User: The target is a rhodanese domain-containing protein from an unclassified Candidatus Melainabacteria, and the binder is a nanobody.

Target: MPEDLISKEEAVRKITSGDDVYIIDARSEEIYTEDSDQIMGAIHLPETIAHEVYMRLPKDKEYLIYTSKGKENESKRIADFFRKQGFTAYAINGGYEEWRDSALPIEPINASGTPLL

Starting nanobody: QVKLEESGGGLVQAGGSLRLSCAASERPSGLKTWAWFRQAPGAEREFVAVIDWIIDIAYYADSVKGRFTISRDNAKVTVYLQMNNLKREDTAVYFCAVGKLPGFFTRESQYNYWGQGTQVTVSS

Computed backbone of the complex, before any changes:
């Protein structure tokens, strides 16, 4: 497996065993609606914004980057960019949908703001 | 429910500076992303700046890069917008917004809580 690509099983191992991991959701802003969900603990950072802010990102973290299924070339491209800039970065193979379909941890967005009993 | 209160607006001459503040009523343990938006008369509300509370990094709209700085004071549960070299085009009501998800969100629909706004007027 290429150095910048990891399986979802390897990603889970890194998340559960290490304290210094950031999960990066690089999916486009269009997918973020009231019914959106994401990998638990992920930080939304689209590629265009990543290219503008990367110099300020902490270099002592590992970055696990994912996109939608069928767009894995985008997460690999971002991971390659990060690695060229001196970061430890990996693209998660299979995207968000494979993660969800494997019953791995996700968190839904609640955009209402109104408490439910 | 989180209440957001903006302050620091006012009248200023072009080239001048203002510092806006946005204070939350309580520590926002479930609130991850803080932003400023603005609305000029007759216009739609537009993104100005965002700071992610986890990694403490900011992102700015192109129109304000190099002039505006968003920052936070974790102890005071307050976010600031330092506005330098103000232009007439910066005249607007400025709104503080907070979202439940961490990250860099530039669309108003991605934010859950909003302040009432503070007027900034830049005169020539």
């Amino acid at each position: 497996m290429p150095e910048d690509l990891i399986s979802k099983e390897e990603a889970v191992r890194k998340i559960t065993s290490g304290d210094d991991v950031y999960i990066i959701d690089a999916r486009s802003e269009e997918i973020y609606t009231e019914d959106s969900d994401q990998i638990m603990g992920a930080i939304h950072l689209p590629e265009t914004i990543a290219h503008e802010v990367y110099m300020r990102l902490p270099k002592d973290k590992e970055y696990l980057i994912y996109t939608s299924k069928g767009k894995e070339n985008e997460s690999k491209r971002i991971a390659d960019f990060f690695r060229k800039q001196g970061f430890t970065a990996y693209a998660i193979n299979g995207g968000y949908e494979e993660w969800r379909d494997s019953a791995l941890p996700i968190e839904p967005i609640n955009a209402s703001g109104t408490p439910l009993l | 429910q989180v209440k957001l209160e903006e302050s620091g607006g006012g009248l200023v001459q072009a080239g001048g500076s203002l510092r806006l503040s946005c204070a939350a009523s309580e520590r926002p343990s479930g609130l991850k992303t803080w932003a400023w938006f603005r609305q000029a008369p007759g216009a739609e509300r537009e993104f100005v700046a965002v700071i992610d509370w986890i990694i403490d990094i900011a992102y700015y709209a192109d129109s304000v890069k190099g002039r505006f700085t968003i920052s936070r004071d974790n102890a005071k549960v307050t976010v600031y917008l330092q506005m330098n070299n103000l232009k007439r085009e910066d005249t607007a009501v400025y709104f503080c917004a907070v979202g439940k998800l961490p990250g860099f969100f530039t669309r108003e629909s991605q934010y859950n809580y909003w302040g009432q706004g503070t007027q900034v007027t830049v005169s020539s």

Where do they meet?

Model: With each chain numbered sequentially, rather than by an antibody scheme, CDR2 covers a largely hydrophobic target patch that includes Tyr22, Ile43, Ile49, Val53 and Leu57. CDR3 pairs its backbone with target His44 and reaches target Glu29 and Ile109. All structures and binding effects here are computed and await experimental confirmation.

User: What do the CDR3 swaps Lys100→Leu and Phe105→Ser do?

Model: Predicted affinity rises, making this variant the running best. Phe105 lies against target Tyr32 and His44, whereas Ser105 hydrogen-bonds to target Glu29. Binder Thr106 and Gln110 also gain packing against target Glu29 and Thr33, respectively. Neither residue at position 100 makes a steady contact, but the swaps' contributions cannot be separated.

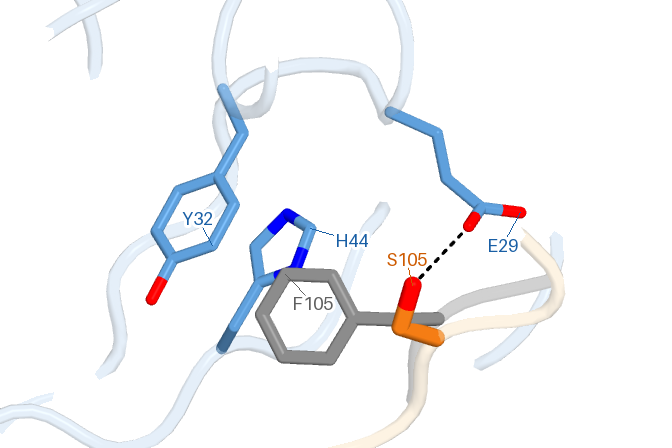
Phe105→Ser beside target Glu29, Tyr32 and His44, with the old side chain gray, the new one orange and target residues blue. Dashes in these pictures mark polar contacts in a single prediction; only those that persist from model to model count as bonds in the text.

User: What about Asp52→Ala in CDR2, with Ser105→Arg and Tyr111→Asp in CDR3?

Model: The combination is predicted to be severely damaging, and no reliable complex emerges. Asp52 only grazes target Ile43, and Tyr111 has no steady partner. Losing serine's bond to target Glu29 may matter, even though arginine offers a complementary charge.

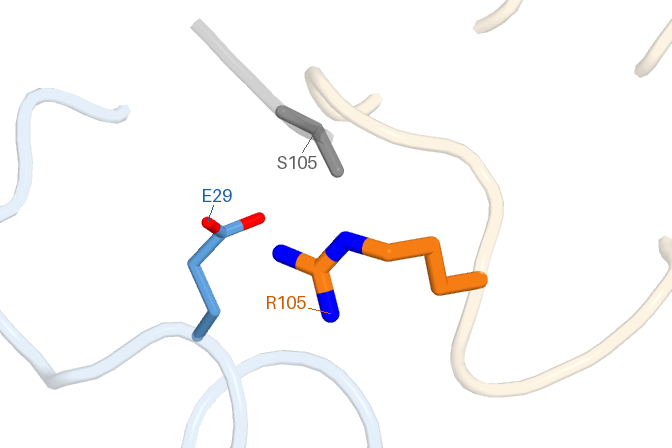
Ser105→Arg near target Glu29, superimposed on the earlier pose.

User: And Leu101→Ser alone, in CDR3?

Model: It outperforms the running best in silico and is kept. Leucine rests on target Ile109, while serine fits against target Asn110 and hydrogen-bonds through both backbone and side chain. Binder Leu100 now engages that asparagine too, and Phe104 gains a bond to target His44. A small polar residue apparently lets the loop settle better.

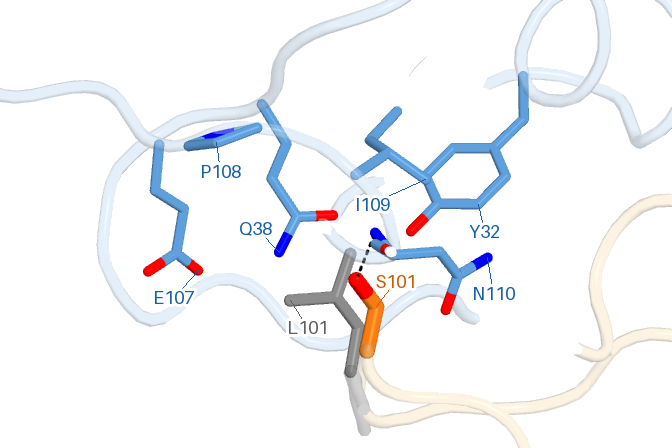
Leu101→Ser with target Gln38, Ile109 and Asn110.

User: How do Ile54→Met and Ile55→Lys fare in CDR2?

Model: Predicted affinity falls steeply, with no convincing binding arrangement. Both isoleucines touch target Ile43, and Ile55 also meets target Tyr22 and Leu57. Placing a charge on that greasy patch is a plausible cause, though methionine may contribute.

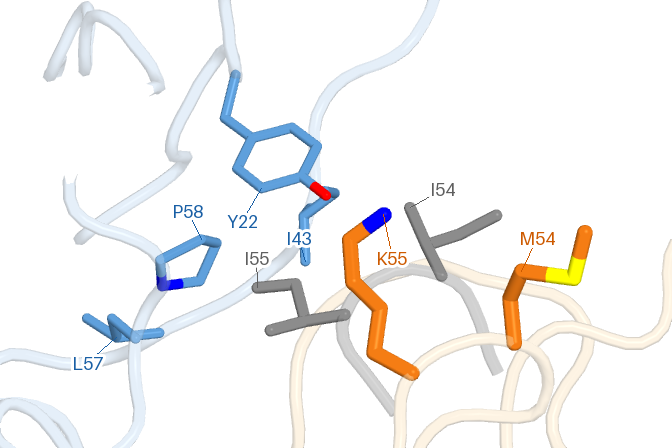
Ile54→Met and Ile55→Lys overlaid on the earlier pose, near target Tyr22, Ile43 and Leu57.

User: What happens with Ser109→Lys in CDR3?

Model: It is predicted to be tolerated, and the running best stays. Serine just brushes target Thr33; the longer lysine lies against it, without evident benefit.

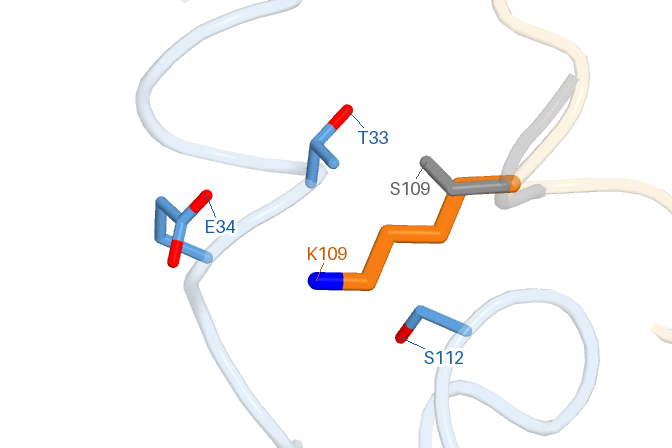
Ser109→Lys beside target Thr33, Glu34 and Ser112.

User: Suppose CDR3 takes Gly99→Pro, Ser105→Ala and Asn112→Ser?

Model: That is expected to reduce affinity greatly, and the nanobody's placement becomes uncertain. Alanine lacks the hydroxyl that bonds to target Glu29, and serine may not reach the backbone of target Asn110 as Asn112 does. Proline could also distort the loop where Gly99 skims that target residue.

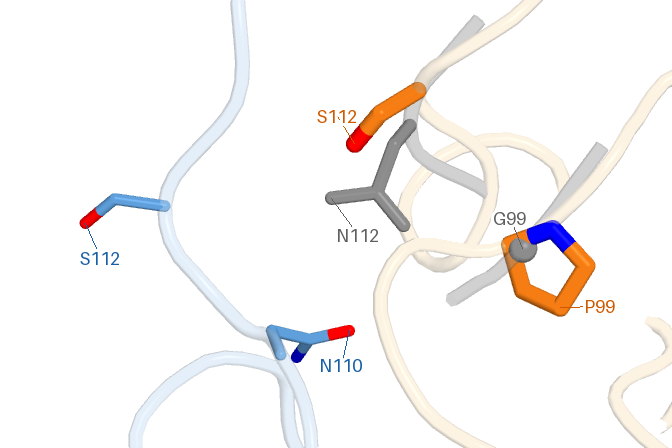
Gly99→Pro and Asn112→Ser with target Asn110 and Ser112.

User: What of Asp52→Glu and Ile54→Tyr in CDR2, plus Phe104→Tyr in CDR3?

Model: This variant underperforms badly in silico, yielding no dependable pose. Binder Asp52 and Ile54 sit by target Ile43, while Phe104 nestles against target Leu45 and Ile49. Every replacement is larger, so crowding is possible, as is a poorly accommodated hydroxyl.

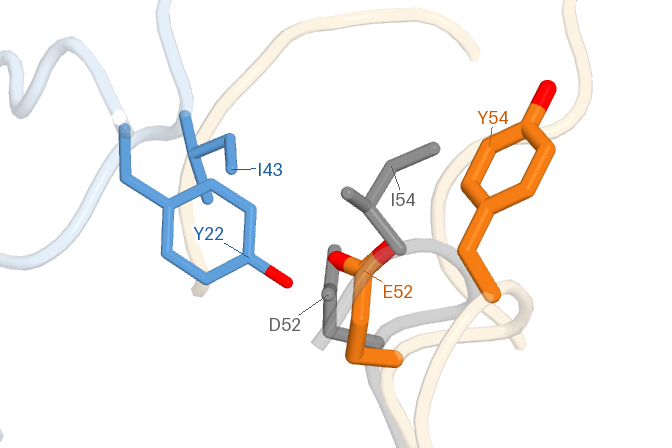
Asp52→Glu and Ile54→Tyr placed on the earlier pose, beside target Tyr22 and Ile43.

User: And Ile57→Phe in CDR2 with Phe104→Met?

Model: Predicted affinity falls sharply. Phe57 keeps isoleucine's contacts with target Val53, Arg56 and Leu57 and adds target Leu45, while Met104 retains phenylalanine's partners. Binder Ile54 loses touch with target Ile43, but the contacts do not explain so large a drop.

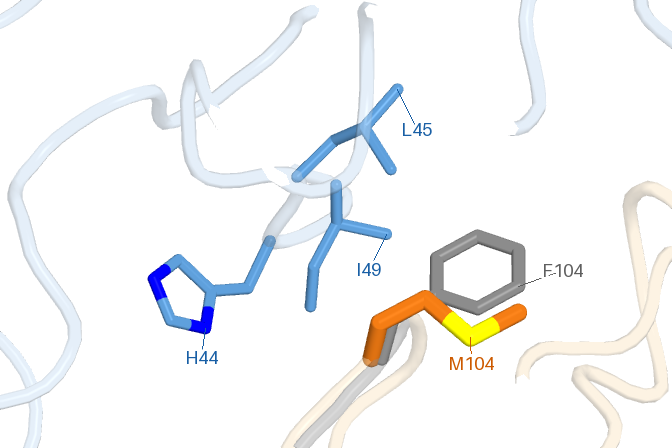
Phe104→Met with target His44, Leu45 and Ile49.

User: How about Gly99→Leu, Leu100→Thr and Arg107→Thr in CDR3?

Model: Together they are predicted to be damaging. Leu99 leans on target Asn110, Thr100 trades packing for extra hydrogen bonds to target Asn110 and Ala111, and Thr107 bonds to target Glu29. However, Arg107's salt bridge to target Glu30 disappears, and binder Ser101 and Phe104 each lose a backbone bond. The new contacts may come at the expense of the loop's fit.

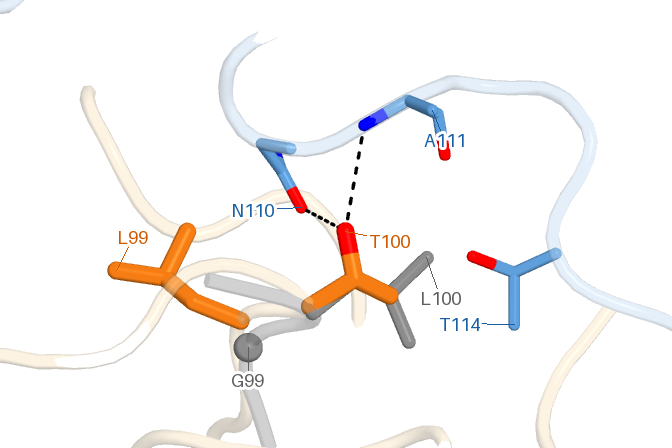
Gly99→Leu and Leu100→Thr near target Asn110, Ala111 and Thr114.

User: What does Gly103→Trp do in CDR3?

Model: This swap alone is expected to reduce affinity drastically, leaving no credible complex. Glycine lightly touches target Ile43 and His44, between two binder residues that pair with the target backbone. There is probably no room for a bulky side chain.

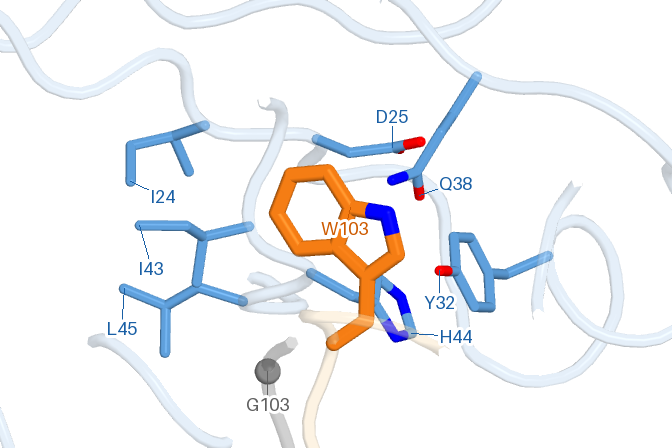
Gly103→Trp superimposed on the earlier pose, among target Tyr32, Gln38, Ile43 and His44.

User: What about Ile57→Leu with Arg107→Tyr?

Model: Predicted affinity is essentially unchanged, so neither is carried forward. Leucine keeps isoleucine's partners, while tyrosine gives up the salt bridge to target Glu30 and adds contact with target Thr33. Binder Ala58 also loses its backbone bond to target Arg56. Neither lost interaction seems indispensable.

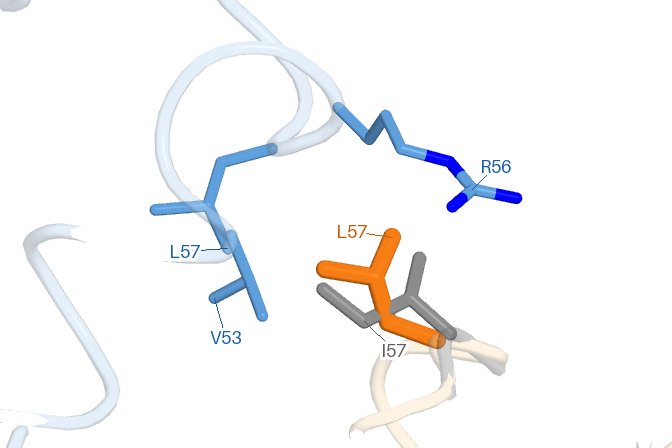
Ile57→Leu against target Val53, Arg56 and Leu57.

User: And Tyr59→Leu in CDR2?

Model: It is predicted to be highly damaging. Tyrosine spans target Ile49, Glu52 and Val53, whereas leucine misses the valine. A broad ring seems better suited to covering this helix.

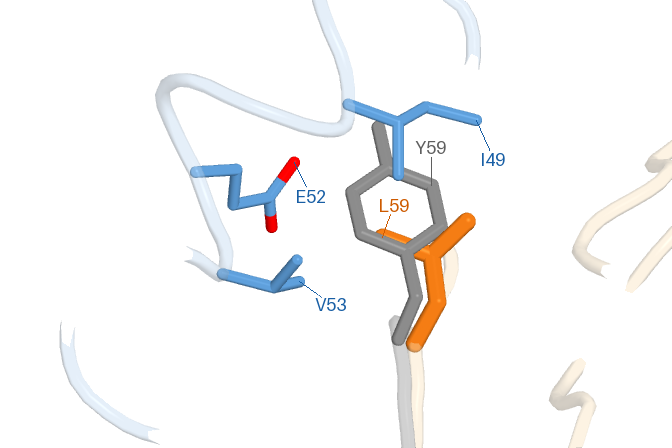
Tyr59→Leu beside target Ile49, Glu52 and Val53.

User: What if Tyr59→Leu comes with Ser101→Gly and Gly103→Lys?

Model: The variant heavily underperforms in silico and has no well-defined pose. Besides losing the ring, it removes the hydroxyl that bonds to target Asn110 and puts a long side chain into the apparently tight space by target His44.

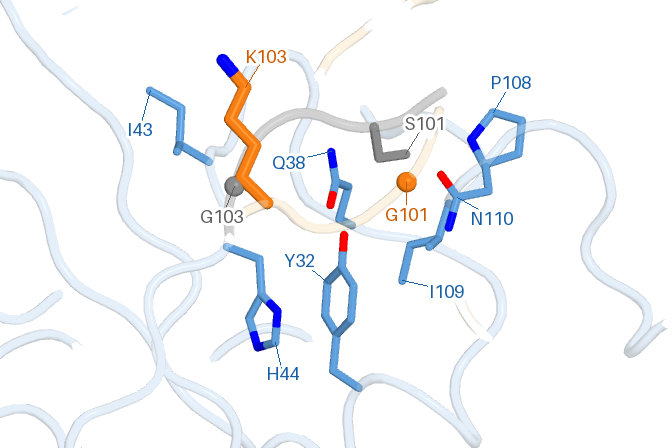
Ser101→Gly and Gly103→Lys overlaid on the earlier pose, near target Ile43, His44 and Asn110.

User: How do Gly30→Ser in CDR1, Ile55→Leu in CDR2 and Pro102→Arg in CDR3 fare?

Model: They are expected to enhance affinity, and all three enter the running best. Arg102 preserves proline's packing with target Ile43 and backbone pairing with target His44. Leu55 keeps only target Tyr22, binder Ile54 loses target Ile43, and position 30 has no steady contact either way. These contacts leave the gain unexplained.

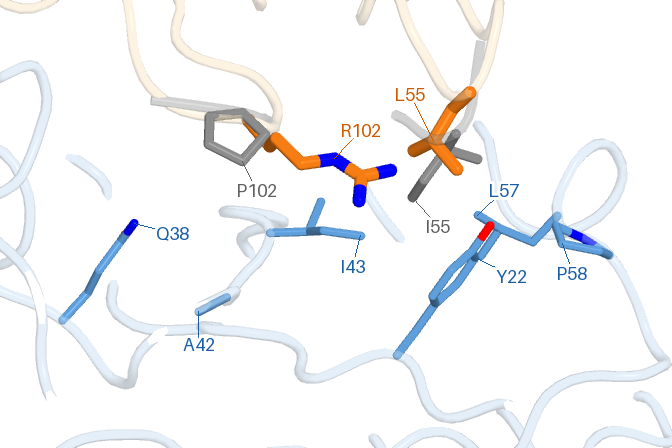
Ile55→Leu and Pro102→Arg with target Tyr22, Gln38, Ile43 and Leu57.

User: What follows from Asp56→Phe in CDR2 and Thr106→Ile in CDR3?

Model: Predicted affinity falls a long way. Ile106 retains packing and a backbone bond with target Glu29, but loses threonine's side-chain bond. Phe56 loses aspartate's faint contact with target Arg56. The missing hydroxyl is a reasonable suspect, though not an isolated one.

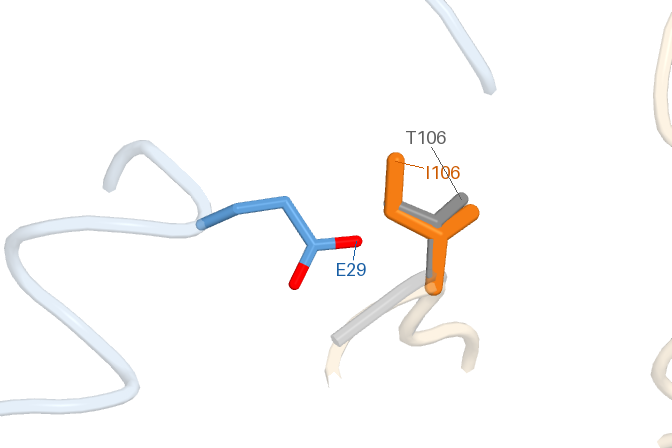
Thr106→Ile beside target Glu29.

User: And Thr106→Ile with Asp56→Glu and Tyr59→Phe?

Model: This variant underperforms the running best in silico. Phe59 keeps tyrosine's partners, Glu56 has no steady contact, and Ile106 holds target Glu29 only through a backbone bond. That again suggests threonine matters, although both variants carrying Ile106 also alter position 56.

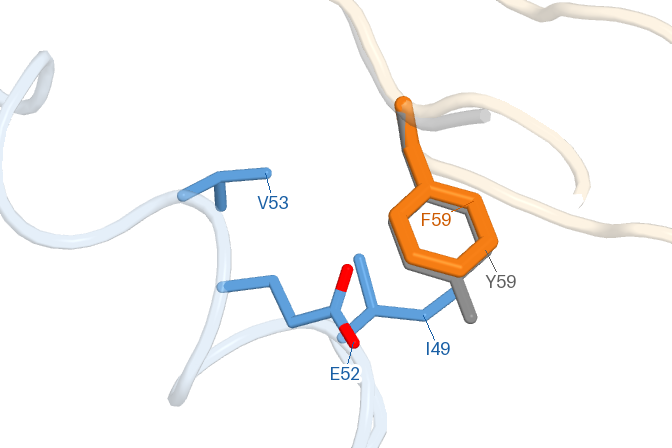
Tyr59→Phe with target Ile49, Glu52 and Val53.

User: What about Ile57→Arg, Ser101→Asp and Phe104→Ile?

Model: They are predicted to be very damaging, with no trustworthy pose. Arginine may be repelled by target Arg56, aspartate could upset serine's bonds to target Asn110, and isoleucine may fit target Leu45 and Ile49 less well than the ring.

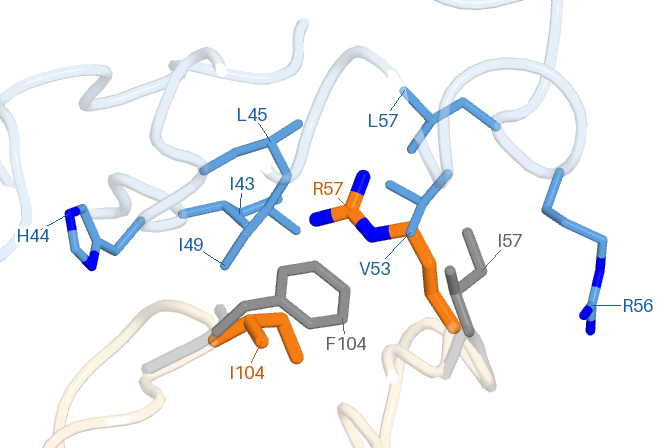
Ile57→Arg and Phe104→Ile placed on the earlier pose, near target Leu45, Ile49, Val53 and Arg56.

User: Which design comes out best overall?

Model: The one carrying Gly30→Ser, Ile55→Leu, Lys100→Leu, Leu101→Ser, Pro102→Arg and Phe105→Ser. It far outperforms the start in silico, with a confidently modelled interface.

Final nanobody: QVKLEESGGGLVQAGGSLRLSCAASERPSSLKTWAWFRQAPGAEREFVAVIDWILDIAYYADSVKGRFTISRDNAKVTVYLQMNNLKREDTAVYFCAVGLSRGFSTRESQYNYWGQGTQVTVSS

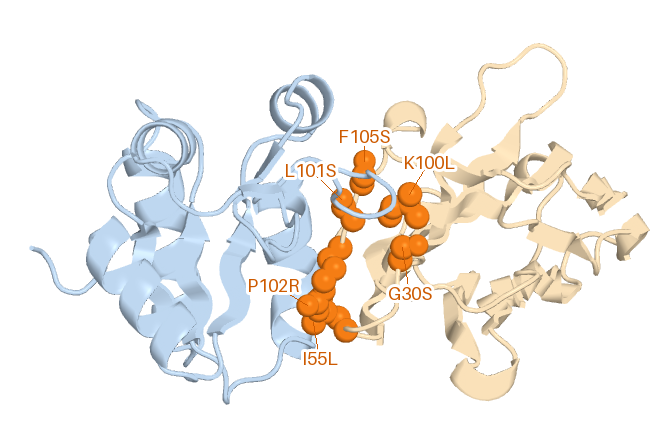
The final complex, with the target pale blue, the binder pale orange and side chains that differ from the start as orange spheres.

User: So what does this target want from a binder?

Model: The predictions favor a hydrophobic center with hydrogen bonds alongside. In CDR2, that means aliphatic residues at 55 and 57, facing target Tyr22, Val53 and Leu57, and tyrosine at 59 across target Ile49, Glu52 and Val53. In CDR3, positions 102 and 104 pair with the backbone of target His44, with glycine between them and phenylalanine at 104 against target Leu45 and Ile49. Small hydroxyl-bearing residues suit the polar flanks: Ser101 for target Asn110, and Ser105 and Thr106 for target Glu29.

Single swaps argue against tryptophan at binder position 103 and leucine at 59 or 101. Combined swaps suggest, less firmly, avoiding positive charge at 55 or 57, replacement of Phe104, and loss of the hydroxyls facing target Glu29. Binder positions 107 and 109 appear more permissive.